Engineer: What surface does this nanobody cover, and on which protein? Here are the sequences.

Target: MGNYLDYGTLEQRMTAVRLQALCNVEGAELTGLAAAVIERAEALVDSFAAVRYQVPMTRNELLEEWTLRIAEYELYKRGPGGAVPEKIRESYRECLDRLADLSAGKLQFSTAVSQPASARGQSLDVPGGESFFDSKSMNGY

Starting nanobody: DVQLQESGGGLVQAGGSLRLSCAASGSILSFDMIGWWRQAPGKEREFVARIIDGESTLLADSVKGRFTISIDSAENTLALQMNRLKPEDTAVYYCFAVEGKLYWGQGTQVTVSS

Co-folded model of the target and the binder:
């Protein structure tokens, strides 16, 4: 079980058949390999978030979706030939840009615990409950 | 782990130019993302420019038309050409890369005097 993404959710997104085809394994081996991919995807998310927040963060649907898109990209990239469909590649690029926004403070999560100001290079109040879907995010762009 | 080393910072008068370089321990073309962040004294880090998959470039609105980001594959370096510099461009500039996670270097100081 991941911090942001569970195997069952990944399997529902991609289907068992596609996962088996990309990983060239099945059963417990597939579950183990997928868990490792999820763990790496979550580490990527956390490396961006740690600029401003204590990690792991309280899970939410956006963190789950970002982790899903990253995991899917990684599964295709490590598959035979390394070919990644254009839609998957673009989805991954969008995730990286949104993660950069999180690091920069353009996106904020209302339930996350901020890093101390010294770690971020300035004094800052703990973010007061603004989430990506919060009215502040919509108002501030 | 990826090691990143910035160079090319310094003091320049407003309107001037500087070229920053970033050397990497791994193949820059293999990184998912590589780019530049900057941090002015007392401010949060801010995005400057990045390249995804060695192909897709993006620059922050505040530097579009003035800065250019590029990869020199022969030297395995990332470059940031900064033209028409303004005092508000004064900051420590950090090279960053994504290869499984986010890495960055120690930074190089750019100071633009008015």
């Amino acid at each position: 079980m991941g911090n942001y993404l569970d195997y069952g959710t990944l399997e529902q997104r991609m289907t068992a058949v596609r996962l088996q085809a990309l990983c060239n394994v099945e059963g417990a081996e597939l579950t183990g390999l997928a868990a490792a991919v999820i763990e790496r995807a979550e580490a990527l998310v956390d490396s961006f978030a740690a600029v401003r927040y204590q990690v792991p963060m309280t899970r939410n649907e956006l963190l789950e979706e970002w982790t899903l898109r990253i995991a899917e990209y990684e599964l295709y990239k490590r598959g035979p030939g390394g070919a990644v469909p254009e839609k998957i590649r673009e989805s991954y690029r969008e995730c990286l840009d949104r993660l950069a926004d999180l690091s920069a403070g353009k996106l904020q999560f209302s339930t996350a615990v901020s890093q101390p100001a010294s770690a971020r290079g300035q004094s800052l109040d703990v973010p007061g409950g603004e989430s990506f879907f919060d009215s502040k995010s919509m108002n501030g762009y | 782990d990826v090691q990143l080393q910035e160079s090319g910072g310094g003091l320049v008068q407003a309107g001037g130019s500087l070229r920053l370089s970033c050397a990497a321990s791994g193949s820059i073309l293999s990184f998912d993302m590589i780019g530049w962040w900057r941090q002015a004294p007392g401010k949060e880090r801010e995005f400057v420019a990045r390249i995804i998959d060695g192909e897709s470039t993006l620059l922050a609105d505040s530097v579009k038309g003035r800065f250019t980001i590029s990869i020199d594959s022969a030297e395995n370096t990332l470059a940031l050409q900064m033209n028409r510099l303004k005092p508000e461009d004064t900051a420590v500039y950090y090279c960053f890369a994504v290869e499984g996670k986010l890495y960055w270097g120690q930074g190089t100081q750019v100071t633009v005097s008015s």

Analyst: It covers a mostly helical face of a DUF1320 domain-containing protein from Lentisphaerota. The target's Phe48, Val51 and Leu96 offer hydrophobic surface, bordered by charged residues such as Lys77, Arg89, Arg93 and Asp97. All structures and mutation effects here are computed, not measured. Numbering is sequential along each chain, not by an antibody scheme.

Engineer: With the starting nanobody as the reference, what does p.Ile52Tyr/p.Gly100Phe/p.Lys101His do?

Analyst: It is predicted to weaken binding greatly. In CDR2, Ile52 rests against the target's Arg93 and Leu96, while Gly100 and Lys101 in CDR3 skim the helix bearing Leu44. The mutant has no reliable placement, so the cause is unclear.

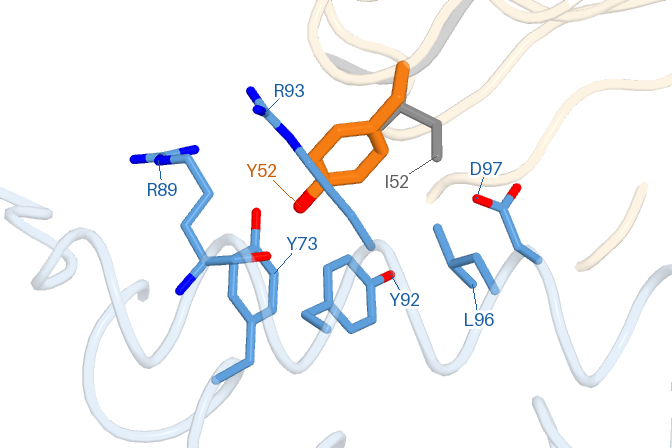
The binder's p.Ile52Tyr near target Arg93, Leu96 and Asp97, with the old side chain gray, the new one orange and target residues blue. Here and below, any dashes link polar atoms that lie close in one sampled model; the description keeps to bonds found in a majority of the models.

Engineer: And p.Arg50Lys/p.Ile52Tyr/p.Gly100Phe?

Analyst: This is predicted to be neutral, so the reference stays. The binder shifts, with Lys50 in CDR2 preserving the salt bridge to target Asp97. Tyr52 trades the Leu96 contact for a hydrogen bond to Asp97, and Phe100 meets target Arg40. Gains and losses may cancel.

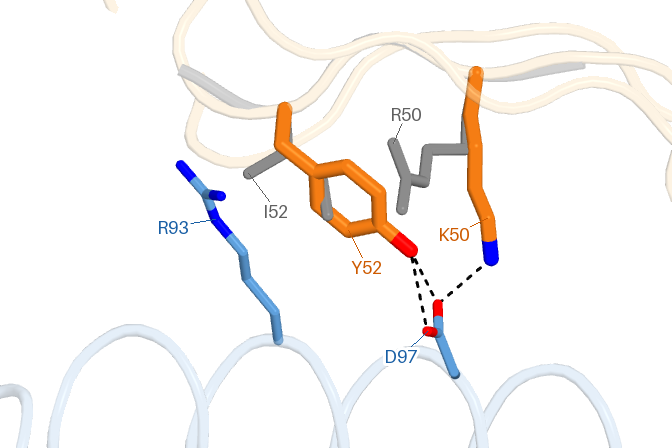
p.Ile52Tyr and p.Arg50Lys beside target Arg93 and Asp97.

Engineer: What about p.Ile52Tyr/p.Ser56Asp/p.Lys101His?

Analyst: By the model it is far more likely to bind, and it becomes the reference. In a shifted pose, Tyr52 lies against the target's Arg93, Leu96 and Asp97, hydrogen bonding to Asp97's side chain and backbone. Where Ser56 only grazed Arg93, Asp56 forms a salt bridge, while the binder's Glu55 loses its own. His101 settles against target Ser47. The first mutant also had Tyr52 and His101, so adding Asp56, keeping Gly100, or both seem to matter.

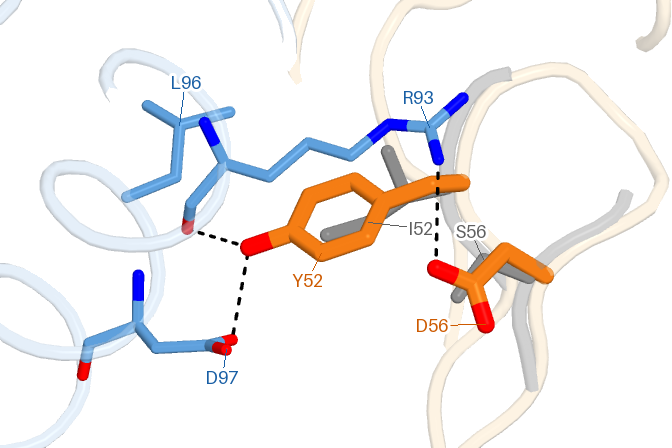
p.Ile52Tyr and p.Ser56Asp with target Arg93, Leu96 and Asp97.

Engineer: On that background, how does p.Met33Ile/p.Tyr52Glu/p.Gly100Val fare?

Analyst: It is expected to hurt badly, and no dependable pose emerges. Met33 in CDR1 spans the target's Phe48 and Leu96, which a shorter, branched isoleucine may not manage. Glu52 would also put negative charge beside target Asp97.

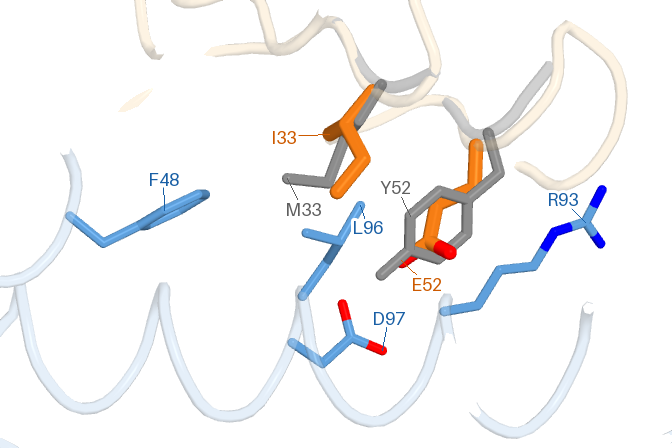
p.Tyr52Glu and p.Met33Ile near target Phe48, Leu96 and Asp97.

Engineer: What happens with p.Tyr52Phe/p.Gly100Asp/p.His101Asp?

Analyst: Predicted binding weakens sharply. The binder moves, and none of the new residues holds a stable contact. Phe52 lacks the hydroxyl for bonding to target Asp97, and Asp101 gives up histidine's contact with Ser47; either could contribute.

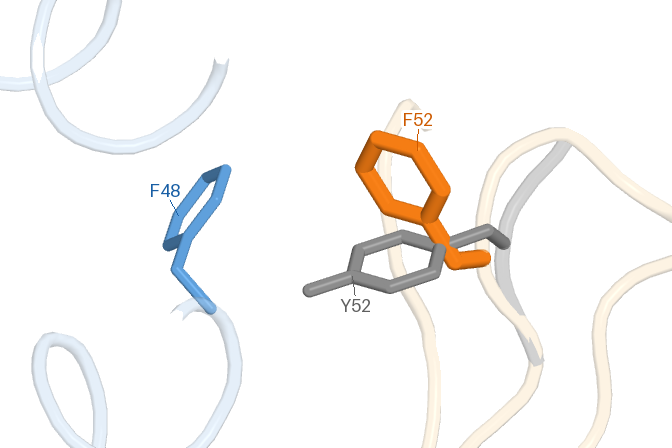
p.Tyr52Phe shown with target Phe48.

Engineer: And p.Tyr52Phe/p.Glu55Asp/p.Leu102Phe?

Analyst: The combination is predicted to be strongly deleterious. Phe52 leaves Asp97 for the target's Phe48, Leu96 and Ala100. In CDR3, Leu102 had touched Ser47 and Phe48, with a backbone hydrogen bond to Ser47; Phe102 instead sits by Arg40, Ala43 and Leu44. Position 55 has no lasting contact either way. New framework contacts in this displaced pose apparently fail to compensate.

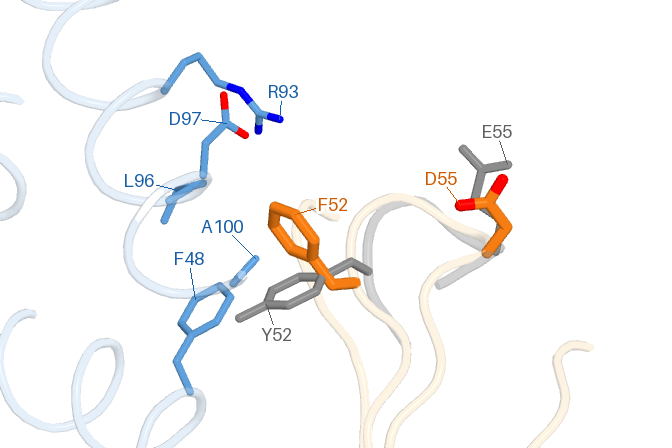
p.Tyr52Phe and p.Glu55Asp with target Phe48, Leu96 and Asp97.

Engineer: What does p.Met33Pro/p.Val98Ile/p.Leu102Trp give?

Analyst: A mutant much less likely to bind, by the model, with an uncertain placement. All three original residues touch target Phe48, and Val98 in CDR3 also reaches Leu44 and Leu96. Larger side chains may crowd this cluster, and proline could distort CDR1.

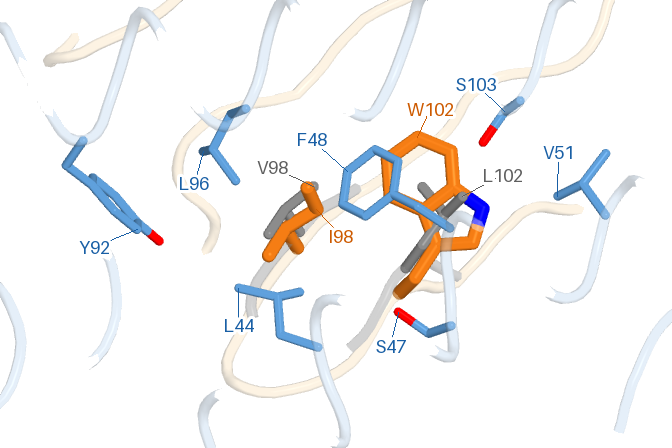
p.Leu102Trp and p.Val98Ile around target Leu44, Ser47 and Phe48.

Engineer: How about p.Asp32Tyr/p.Arg50Val/p.Leu102Ile?

Analyst: This should hurt considerably, according to the prediction. Asp32 in CDR1 pairs with target Lys77 and hydrogen bonds to Tyr73 and Tyr92, while Arg50 pairs with Asp97. The mutant cannot be placed reliably, plausibly because both charges vanish, though Ile102 may contribute.

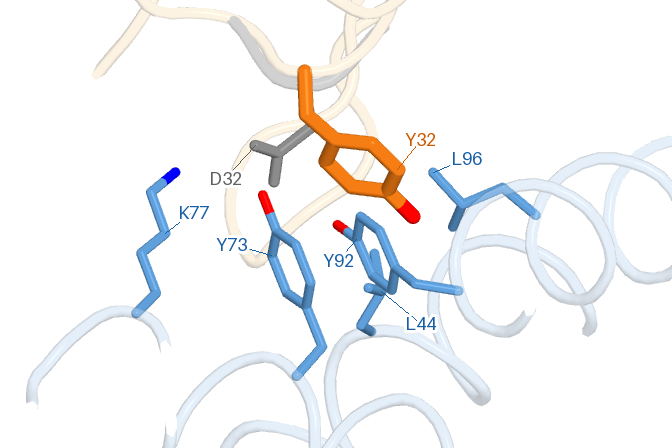
p.Asp32Tyr among target Tyr73, Lys77 and Tyr92.

Engineer: And p.Arg50Leu/p.Tyr52Thr/p.Gly100Ser?

Analyst: A large loss of binding is predicted, with no settled pose. Leucine cannot replace Arg50's salt bridge, and threonine is probably too short for Tyr52's hydrogen bonds, so target Asp97 could lose both partners.

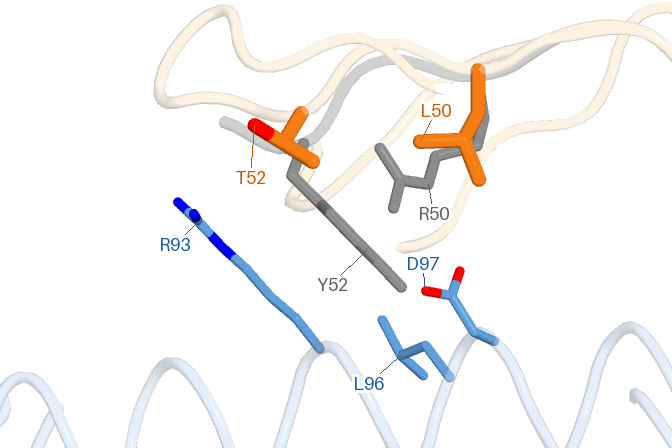
p.Tyr52Thr and p.Arg50Leu near target Arg93, Leu96 and Asp97.

Engineer: What of p.Tyr52Leu/p.Gly100Asp/p.His101Gly?

Analyst: It is predicted to be highly deleterious, and its position on the target is unresolved. Leu52 offers hydrophobic surface but no hydroxyl for Asp97, and Gly101 removes the side chain lying against target Ser47. Asp100's part cannot be separated.

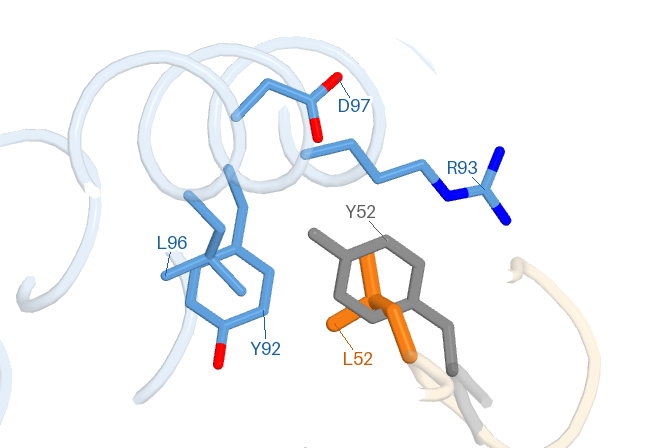
p.Tyr52Leu beside target Arg93, Leu96 and Asp97.

Engineer: How does p.Arg50Gly/p.Gly100Asp/p.Leu102Asn compare?

Analyst: By the model it is far less likely to bind. Without a trustworthy pose I can only infer why: Gly50 forfeits the salt bridge to target Asp97, and polar Asn102 is a poor substitute for leucine against Phe48.

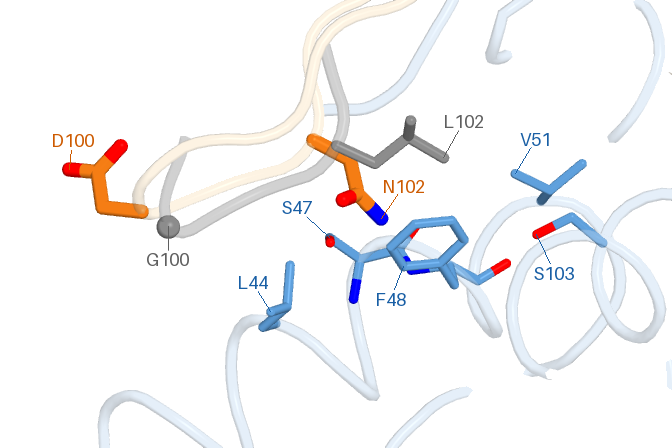
p.Leu102Asn and p.Gly100Asp near target Leu44, Ser47 and Phe48.

Engineer: And p.Arg50Lys/p.Leu58Ser/p.Gly100Phe?

Analyst: It is predicted to strengthen binding, and all three mutations enter the reference. Lys50 retains the Asp97 salt bridge, position 58 in CDR2 has no stable contact before or after, and Phe100 only brushes the target around Arg40 and Glu74. As the binder shifts, its framework Phe47 gains the target's Ala100 and Ser103, Asp56 leans against Arg93, and Tyr52 leaves Leu96. That reseating may explain the gain, but no single mutation can be credited.

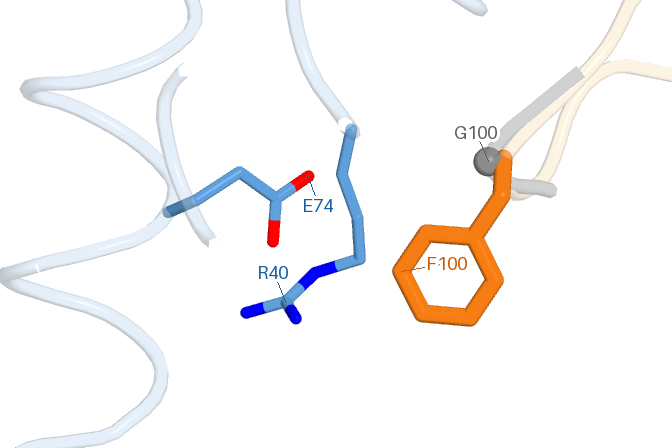
p.Gly100Phe with target Arg40 and Glu74.

Engineer: From there, what does p.Asp56Lys/p.Phe100Val/p.Leu102Gln do?

Analyst: It is expected to hurt severely, leaving no credible pose. Lys56 would face target Arg93 with a like charge where aspartate formed a salt bridge, and Gln102 would bring a polar group to Phe48. Phe100 had little contact to lose.

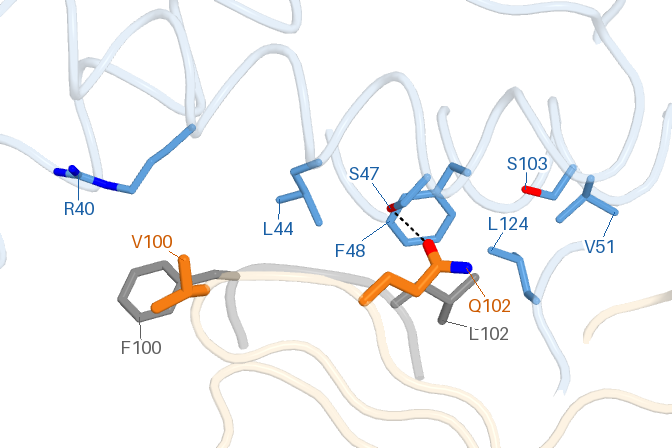
p.Leu102Gln and p.Phe100Val near target Arg40, Ser47 and Phe48.

Engineer: What about p.Tyr52Glu/p.Asp53Asn/p.His101Trp?

Analyst: Predicted binding falls steeply, and the arrangement is uncertain. Asp53 in CDR2 pairs with the target's Arg89 and Arg93, salt bridges that neutral asparagine cannot make. Glu52 may repel Asp97, and tryptophan may be too bulky for His101's place against Ser47.

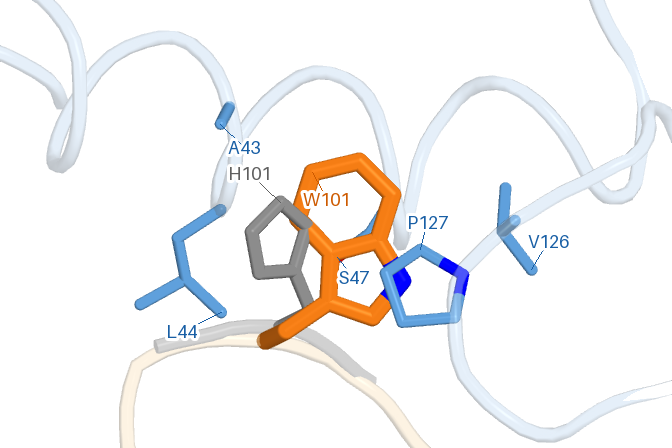
p.His101Trp near target Ala43, Leu44 and Ser47.

Engineer: And p.Tyr52Phe/p.Leu102Ile/p.Tyr103Leu?

Analyst: The model predicts a strongly deleterious effect. Ile102 preserves leucine's contacts, but Phe52 slides from target Asp97 toward Arg89, Tyr92 and Leu96. At the end of CDR3, Tyr103's contact with target Asn139 gives way to a glancing one with Pro127. Although the binder's Glu55 and Asp56 gain salt bridges to Arg89, Met33 loses Phe48 and Asp53 loses Arg93. Every Phe52 mutant shifts and loses the hydrogen bonding from that position, suggesting the hydroxyl helps set the pose.

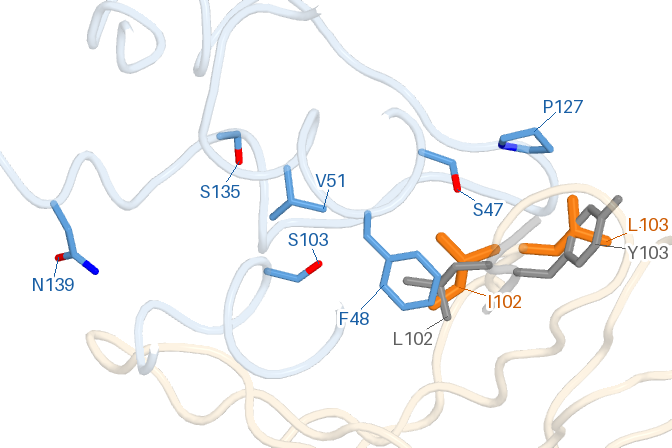
p.Leu102Ile and p.Tyr103Leu with target Ser47, Phe48 and Asn139.

Engineer: How does p.Asp32Glu/p.Tyr52Trp/p.Val98Met fare?

Analyst: It is predicted to weaken binding greatly, with no clear pose. Asp32 pairs with target Lys77 but lies near the negative Glu74, so a longer acid may fit poorly. Trp52 lacks the hydroxyl for Asp97, and Met98 may crowd Phe48 where valine fits.

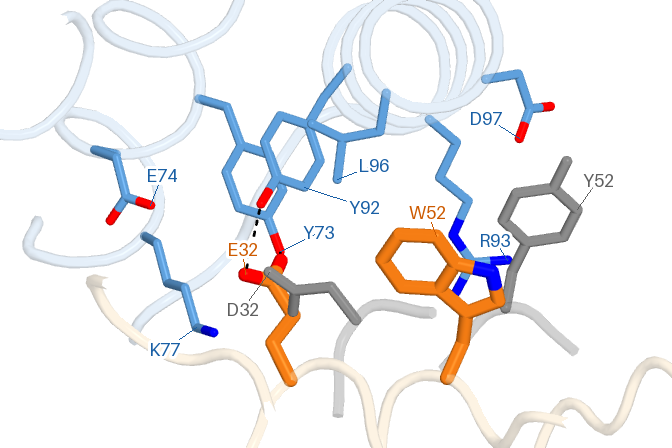
p.Asp32Glu and p.Tyr52Trp near target Glu74, Lys77 and Asp97.

Engineer: Which design comes out best overall?

Analyst: The one carrying p.Arg50Lys/p.Ile52Tyr/p.Ser56Asp/p.Leu58Ser/p.Gly100Phe/p.Lys101His. Its interface is modelled with confidence, and it is predicted to be far more likely to bind than the start.

Its sequence: DVQLQESGGGLVQAGGSLRLSCAASGSILSFDMIGWWRQAPGKEREFVAKIYDGEDTSLADSVKGRFTISIDSAENTLALQMNRLKPEDTAVYYCFAVEFHLYWGQGTQVTVSS

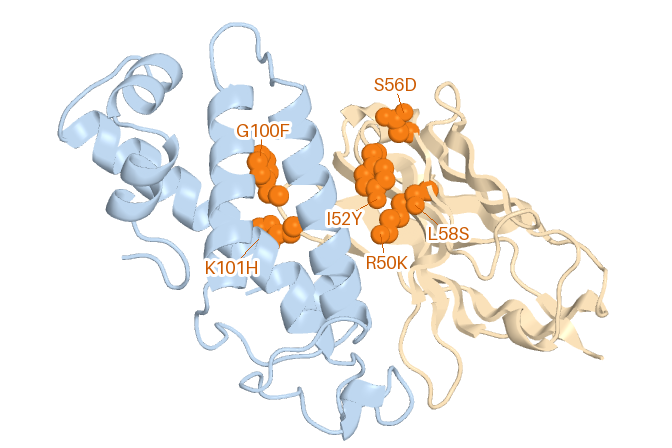
The final complex, target pale blue and binder pale orange, with side chains that differ from the start as orange spheres.

Engineer: So what does this target want from a binder?

Analyst: The predictions favor matched charges around a hydrophobic center. In CDR2, that means lysine or arginine at 50 and tyrosine at 52 for target Asp97, with aspartates at 53 and 56 for the Arg89 and Arg93 patch. The binder's Asp32 serves target Lys77 and Tyr92. Moderate-sized hydrophobic residues, Met33, Val98 and Leu102, cover target Phe48, with His101 and the backbone of 102 engaging Ser47. The framework contributes too, with Glu44 at target Arg52, Phe47 at Ala100 and Trp104 at Val51 and Phe133. Position 100 can hold glycine or phenylalanine, depending on context.

The predictions disfavor losing the positive charge at 50 or the tyrosine at 52, removing or reversing the acids facing Arg93, and putting bulky or polar residues against Phe48. Since mutations always come in groups, each preference remains an inference.